# Reshaping a minibinder against a Pseudomonas endonuclease

A tyrosine sits on a helix of the DNA/RNA non-specific endonuclease from Pseudomonas aeruginosa, in a patch that also includes a tryptophan and several lysines. Here we follow a 64-residue minibinder aimed at that patch. All structures and binding changes are computed, by a model that judges predicted interfaces, and none is measured.

Target: MVEGLGKLPAPQGPKGTGTALREVEVSSGSKGSWTKELNKPEPNTIYKVDGNKTYQTDSLGRVEKVESNLSLTKSDRNTYQQCIAGKCGVSGDEGGHLIASIFNGPGEKLNLLPMNGNLNKGAWKSMENTWSSALKQGQMVSVKIEPVYSGSSVRPDRFTVRYSIDGGRPVIVDFKNSPGGI

Starting binder: QNLLANYSDEEVEKAAKAVKKMVEEEGEDLKDELKEVEAQMKEEDEEDRAFIKRFIKHMKKLIQ

Backbone model:
């Protein structure tokens, strides 16, 4: 008898349970050959991307978690998708990369979220610079990023980031999705 | 809800200008980006294609 997550002995039934999430193993794309599945993320799915990134979507198809062992490999940007993710700047948001392109972050929609432009260019980028500096020194960097949503909004209210360098003590950073991350 | 279907022509024009700015900041050519968007249109559902066609129209104006 398999039970749902946090569930007691007799669930309502096997269907509609928090069944093991569908897992998809894919490579991210590049200009001229973007990966279709990553531009149309499905709900309740685990995407294992490029062998070093794991995304999880929620019941509304929103990314709720990405984990990665970072590397310095510049990926292509999808400027159109990035524009759309941030409503092309109409609201002061940008299409923020969860995993930056300098760390081989996918250019597809799965890796793009509305992010306040000031946060994206400021505190978030500063955090990424810490990661890139560590990698350039030959250190290992592991990250976990969890966008946090309200209701059915596709715009996260905030991001919880946990990262470690060389397996050391994790650093935890919480950013509100607003100017300065505060 | 499909936010793309609700863009006014003015908003689509602003979107195209935003893409132009991003492309220029990366040191790339807007003509090449137009080809990218045209390729992406072929992979989209009918609803999204309507928006992309409007978007392409404005990109072409900016290239002239």

In each round, a script makes a mutation in the current lead, meaning the best design so far.

## Round 1: E36D

Binder Glu36, on helix 2, rests against target Lys31 and hydrogen bonds to Trp34 and the Gly32 backbone. How does the E36D variant bind compared with the starting design?

Prediction: It binds more tightly, and becomes the current lead.

Asp36 keeps those contacts and also packs against Trp34, so the shorter acid probably fits this target loop more snugly. Elsewhere, contacts shift, and binder Glu28 loses its salt bridge to target Lys31.

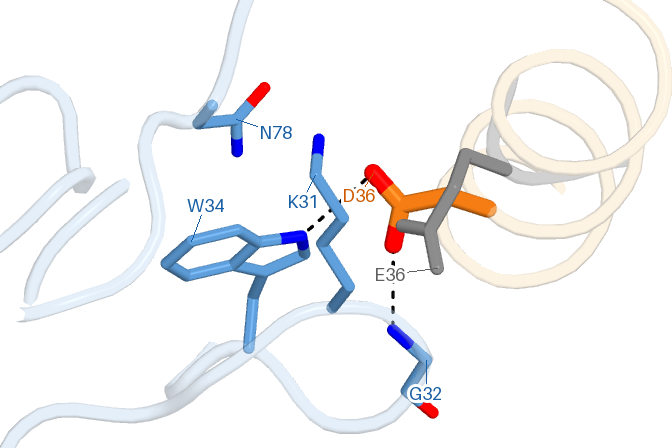
E36D beside target Lys31, Gly32 and Trp34, with the old side chain gray, the new one orange and target residues blue. The close-ups each come from a single predicted structure, whose polar contacts are dashed; the text follows the consensus of the predictions, so the two can differ.

## Round 2: M22Y

On helix 1, binder Met22 lies against target Thr79 and Cys83. Does M22Y make a better binder than the current lead?

Prediction: No, it makes a poorer one, so Met22 stays.

Tyr22 still touches Thr79 and adds packing and a hydrogen bond with target Arg77, but leaves Cys83. Flexible methionine may suit this surface better than a rigid ring.

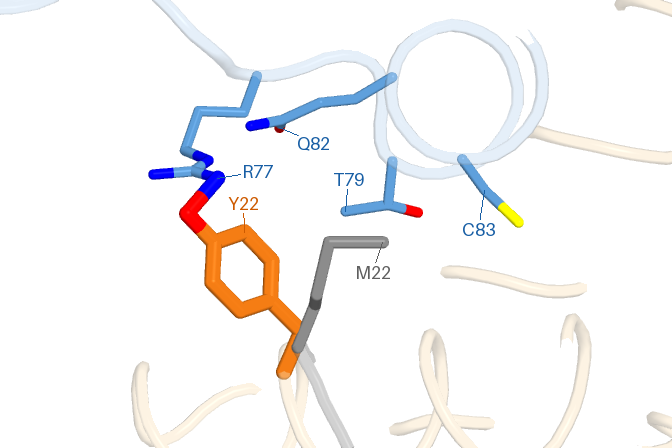
M22Y with target Arg77, Thr79, Gln82 and Cys83.

## Round 3: E43Q

Binder Glu43, at the end of helix 2, only grazes target Lys36. What affinity change is expected from E43Q?

Prediction: An increase. The current lead is now E36D/E43Q.

Gln43 packs against Lys36, hydrogen bonds to it through its own backbone, and also bonds to the backbone of target Trp34. An amide can donate a hydrogen bond where a carboxylate cannot, which may outweigh the loss of binder Glu44's salt bridge to target Lys40.

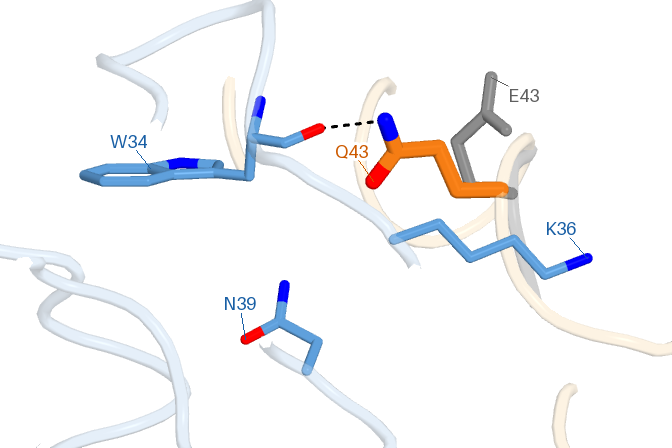
E43Q with target Trp34, Lys36 and Asn39.

## Round 4: V19F

Binder Val19, on helix 1, contacts target Thr79 and Cys83. How does V19F compare with the current lead?

Prediction: It binds more weakly and is set aside.

Phe19 keeps both contacts and reaches target Tyr80, but binder Glu26 loses its salt bridge to target Arg77. The bulky ring plausibly nudges helix 1 out of place.

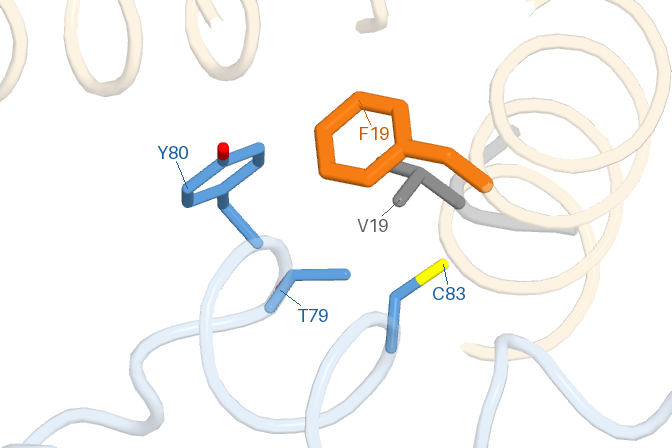
V19F with target Thr79, Tyr80 and Cys83.

## Round 5: K31E

The binder's own Lys31, on helix 2, has no lasting contact with the target. Is the K31E version a better binder?

Prediction: No, the two are about level, and the current lead stands.

Glu31 finds no consistent partner either, which probably explains why reversing the charge matters so little.

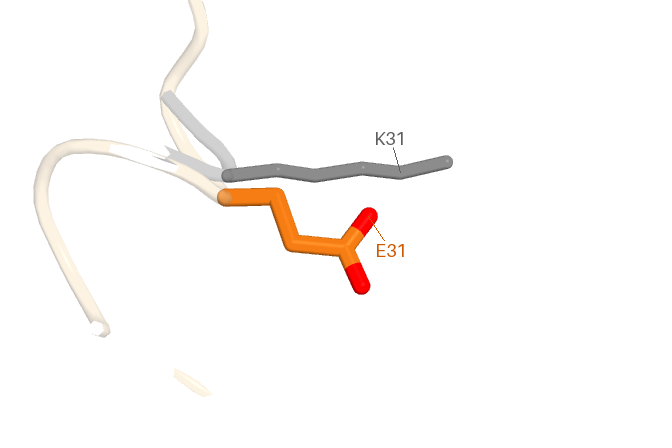
K31E on the binder, with no target residue near enough to draw.

## Round 6: Q40N

In the current lead, Gln40 on helix 2 leans on target Trp34 and hydrogen bonds to Asn78 and Gln81. What should Q40N do to affinity?

Prediction: A large decrease. Gln40 is kept.

Asn40 still touches Trp34, but the hydrogen bonds disappear. It carries the same amide on a chain one carbon shorter, apparently too short to reach those partners.

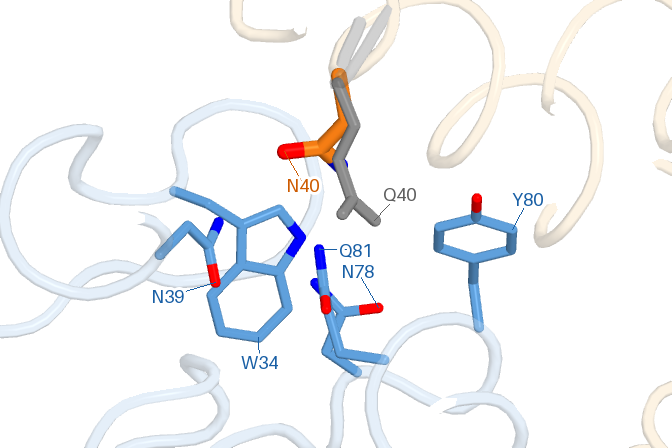
Q40N with target Trp34, Asn78 and Gln81.

## Round 7: F55K

Binder Phe55, on helix 3, packs against target Tyr80. How does the F55K variant bind relative to the current lead?

Prediction: Far more weakly, so it is dropped.

The model cannot place this variant with confidence, leaving no contacts to interpret. A charged, flexible chain is presumably a poor substitute for a phenyl ring beside the tyrosine.

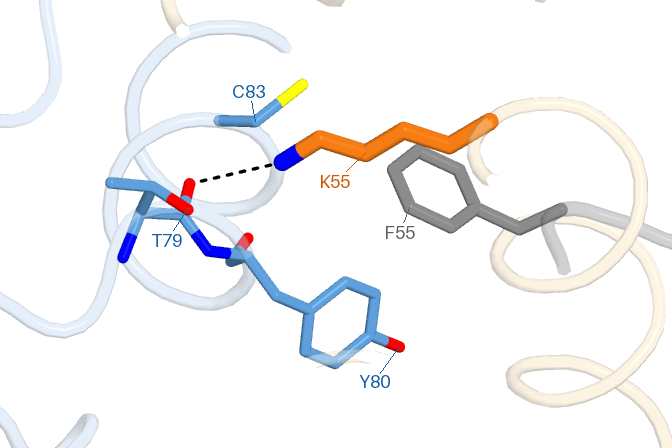
F55K with target Thr79, Tyr80 and Cys83.

## Round 8: Q40P

Binder Gln40 spans target Trp34, Asn78 and Gln81. Does Q40P improve on the current lead?

Prediction: No, it is a much poorer binder and goes no further.

No reliable bound arrangement emerges. Proline lacks the side-chain amide and tends to disrupt helices, so it may both remove hydrogen bonds and distort helix 2.

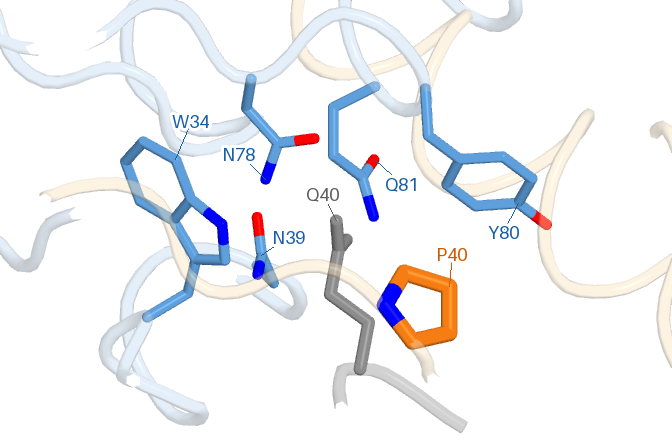
Q40P laid onto the earlier design's pose, with target Trp34, Asn78 and Gln81.

## Round 9: D36M

Binder Asp36 nestles against target Lys31 and Trp34, hydrogen bonding to Trp34 and the Gly32 backbone. What change in affinity is expected for D36M?

Prediction: A steep drop. Asp36 remains.

Met36 touches only Lys31, and nearby binder Gln40 loses its hold on target Trp34 and Gln81. Methionine cannot replace the carboxylate's hydrogen bonds, and the disturbance seems to spread along the helix.

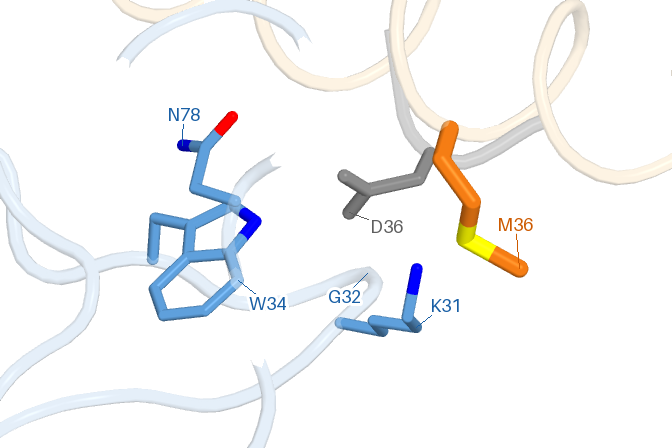
D36M with target Lys31, Gly32 and Trp34.

## Round 10: F55L

F55L swaps the binder ring that meets target Tyr80 for a smaller hydrophobic side chain. How does binding compare with the current lead?

Prediction: It is much weaker, and Phe55 stays.

Leu55 still touches Tyr80, but binder Val37 no longer does, and binder Val19 and Val23 leave target Thr79. New salt bridges elsewhere do not appear to compensate. The phenyl ring may support the packing around it.

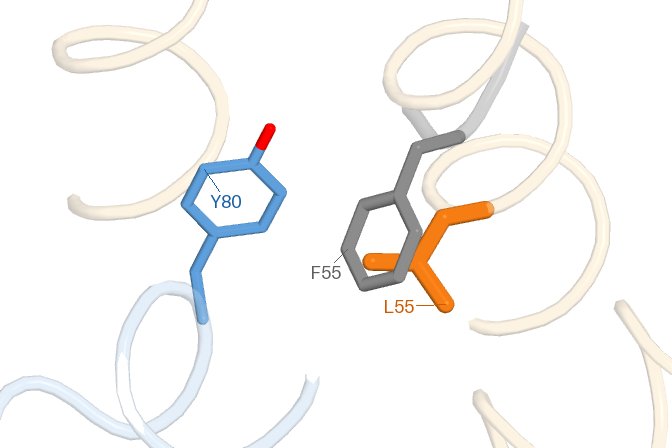
F55L with target Tyr80.

## Round 11: D36W

Binder Asp36 grips the target loop at Lys31, Gly32 and Trp34. Is the D36W version the better binder?

Prediction: No, it is far poorer and is discarded.

Trp36 lies against Lys31 and Gly32 without hydrogen bonding, and binder Gln40 parts from target Trp34. Bulk seems unable to stand in for a close polar fit.

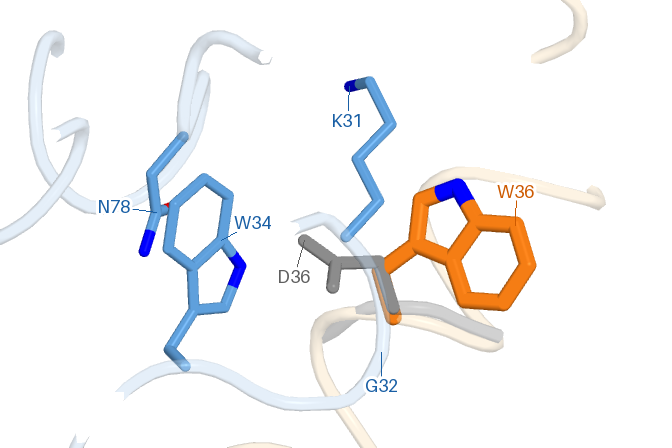
D36W with target Lys31, Gly32 and Trp34.

## Round 12: F55I

F55I puts a branched aliphatic side chain where binder Phe55 meets target Tyr80. What is the expected effect on affinity?

Prediction: A decrease, leaving the current lead in place.

Ile55 keeps the Tyr80 contact and nothing changes elsewhere, so the contacts alone do not explain the loss. The intact surroundings may be why it costs less than leucine.

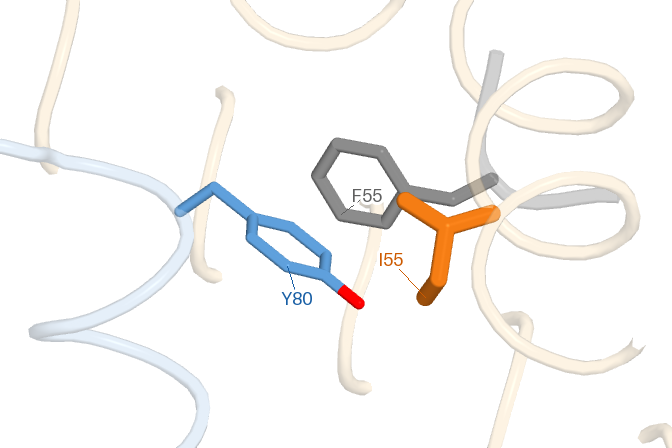
F55I with target Tyr80.

## Round 13: F55W

F55W enlarges the binder's aromatic side chain against target Tyr80. How does this variant bind next to the current lead?

Prediction: Much more weakly. Phe55 is retained.

Trp55 touches Tyr80 and reaches target Cys83, but binder Val19 and Val23 lose target Thr79, and binder Met22 loses target Gln82. The larger ring probably crowds helix 1.

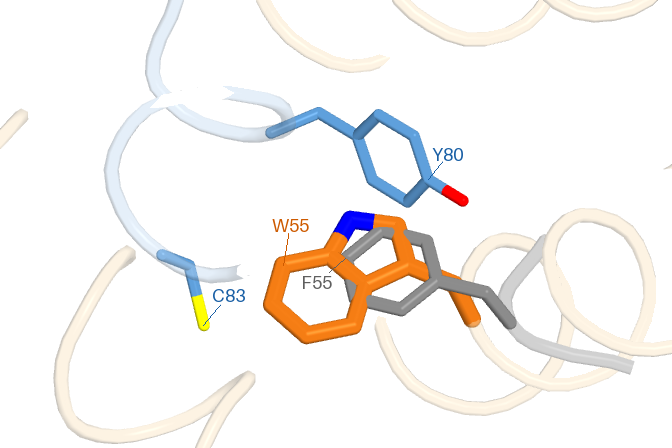
F55W with target Tyr80 and Cys83.

## Round 14: D36S

D36S places a small hydroxyl side chain where binder Asp36 engages target Lys31, Gly32 and Trp34. Does it give a better binder?

Prediction: No, a far poorer one, so Asp36 stays.

Ser36 preserves the hydrogen bonds and the Lys31 contact, yet neither it nor binder Gln40 packs against Trp34. Hydrogen bonds alone appear insufficient: that packing, and perhaps a negative charge near the lysine, may matter too.

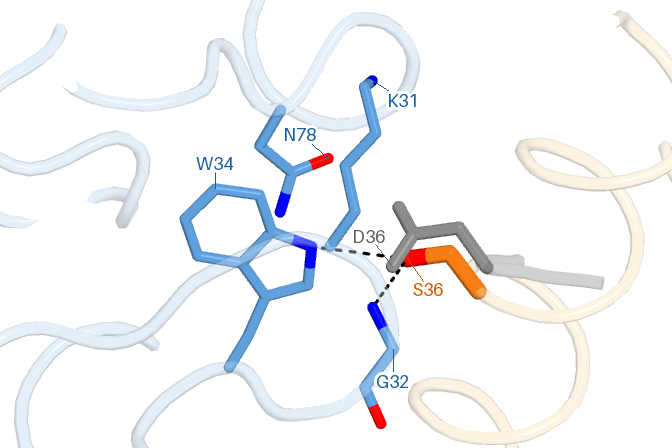
D36S with target Lys31, Gly32 and Trp34.

## Round 15: Q40L

Binder Gln40 touches target Trp34 and offers its amide to Asn78 and Gln81. Which way is affinity expected to move with Q40L?

Prediction: Down, and the mutation is not adopted.

Leu40 makes no hydrogen bonds but packs against target Trp34, Tyr80 and Gln81. That packing may partly repay the loss, making leucine less costly than asparagine or proline.

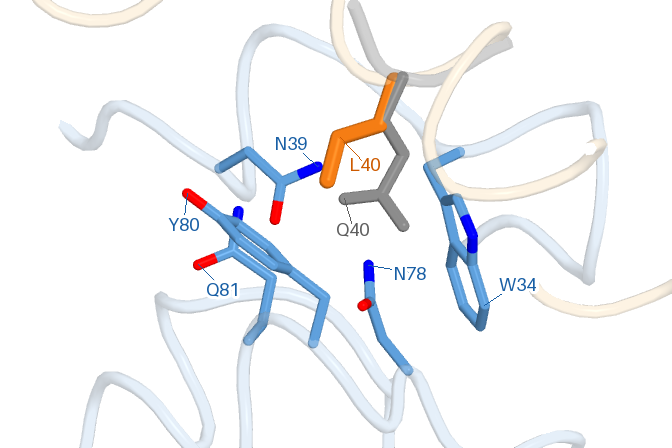
Q40L with target Trp34, Asn78, Tyr80 and Gln81.

## The final design: E36D/E43Q

The best design overall is E36D/E43Q, predicted to bind far better than the start, with a confidently modelled interface.

Final binder: QNLLANYSDEEVEKAAKAVKKMVEEEGEDLKDELKDVEAQMKQEDEEDRAFIKRFIKHMKKLIQ

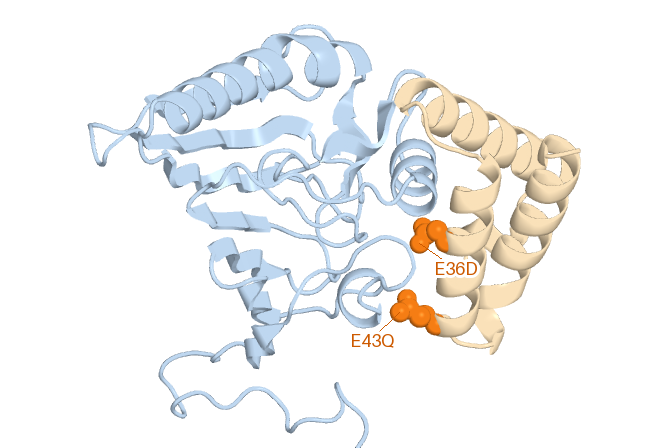
The whole final complex, with the target pale blue, the binder pale orange and the E36D/E43Q side chains as orange spheres.

## What this target wants from a binder

The predictions favor a closely fitted hydrophobic patch around target Tyr80, built from binder Val37, Phe51, Ile52 and Phe55. At position 55, phenylalanine beats the aliphatic, charged and larger aromatic replacements tried. Nearby, binder Val19 and Met22 cover target Thr79, and each fares better than the aromatic tested in its place.

Along binder helix 2, the model prefers polar side chains of particular lengths: aspartate at 36 for the target's Lys31–Trp34 loop, glutamine at 40 to reach target Asn78 and Gln81, and glutamine at 43 for the target's Trp34 backbone. Binder Glu26, Glu33, Asp45 and Asp48 add salt bridges to the target's basic residues, though no round tests them directly.

The predictions argue against adding bulk at binder positions 19 and 22, removing the acid at 36, shortening the side chain or losing the amide at 40, and replacing Phe55. They also favor judging the interface as a whole, since a side chain can gain contacts of its own while its neighbors lose theirs.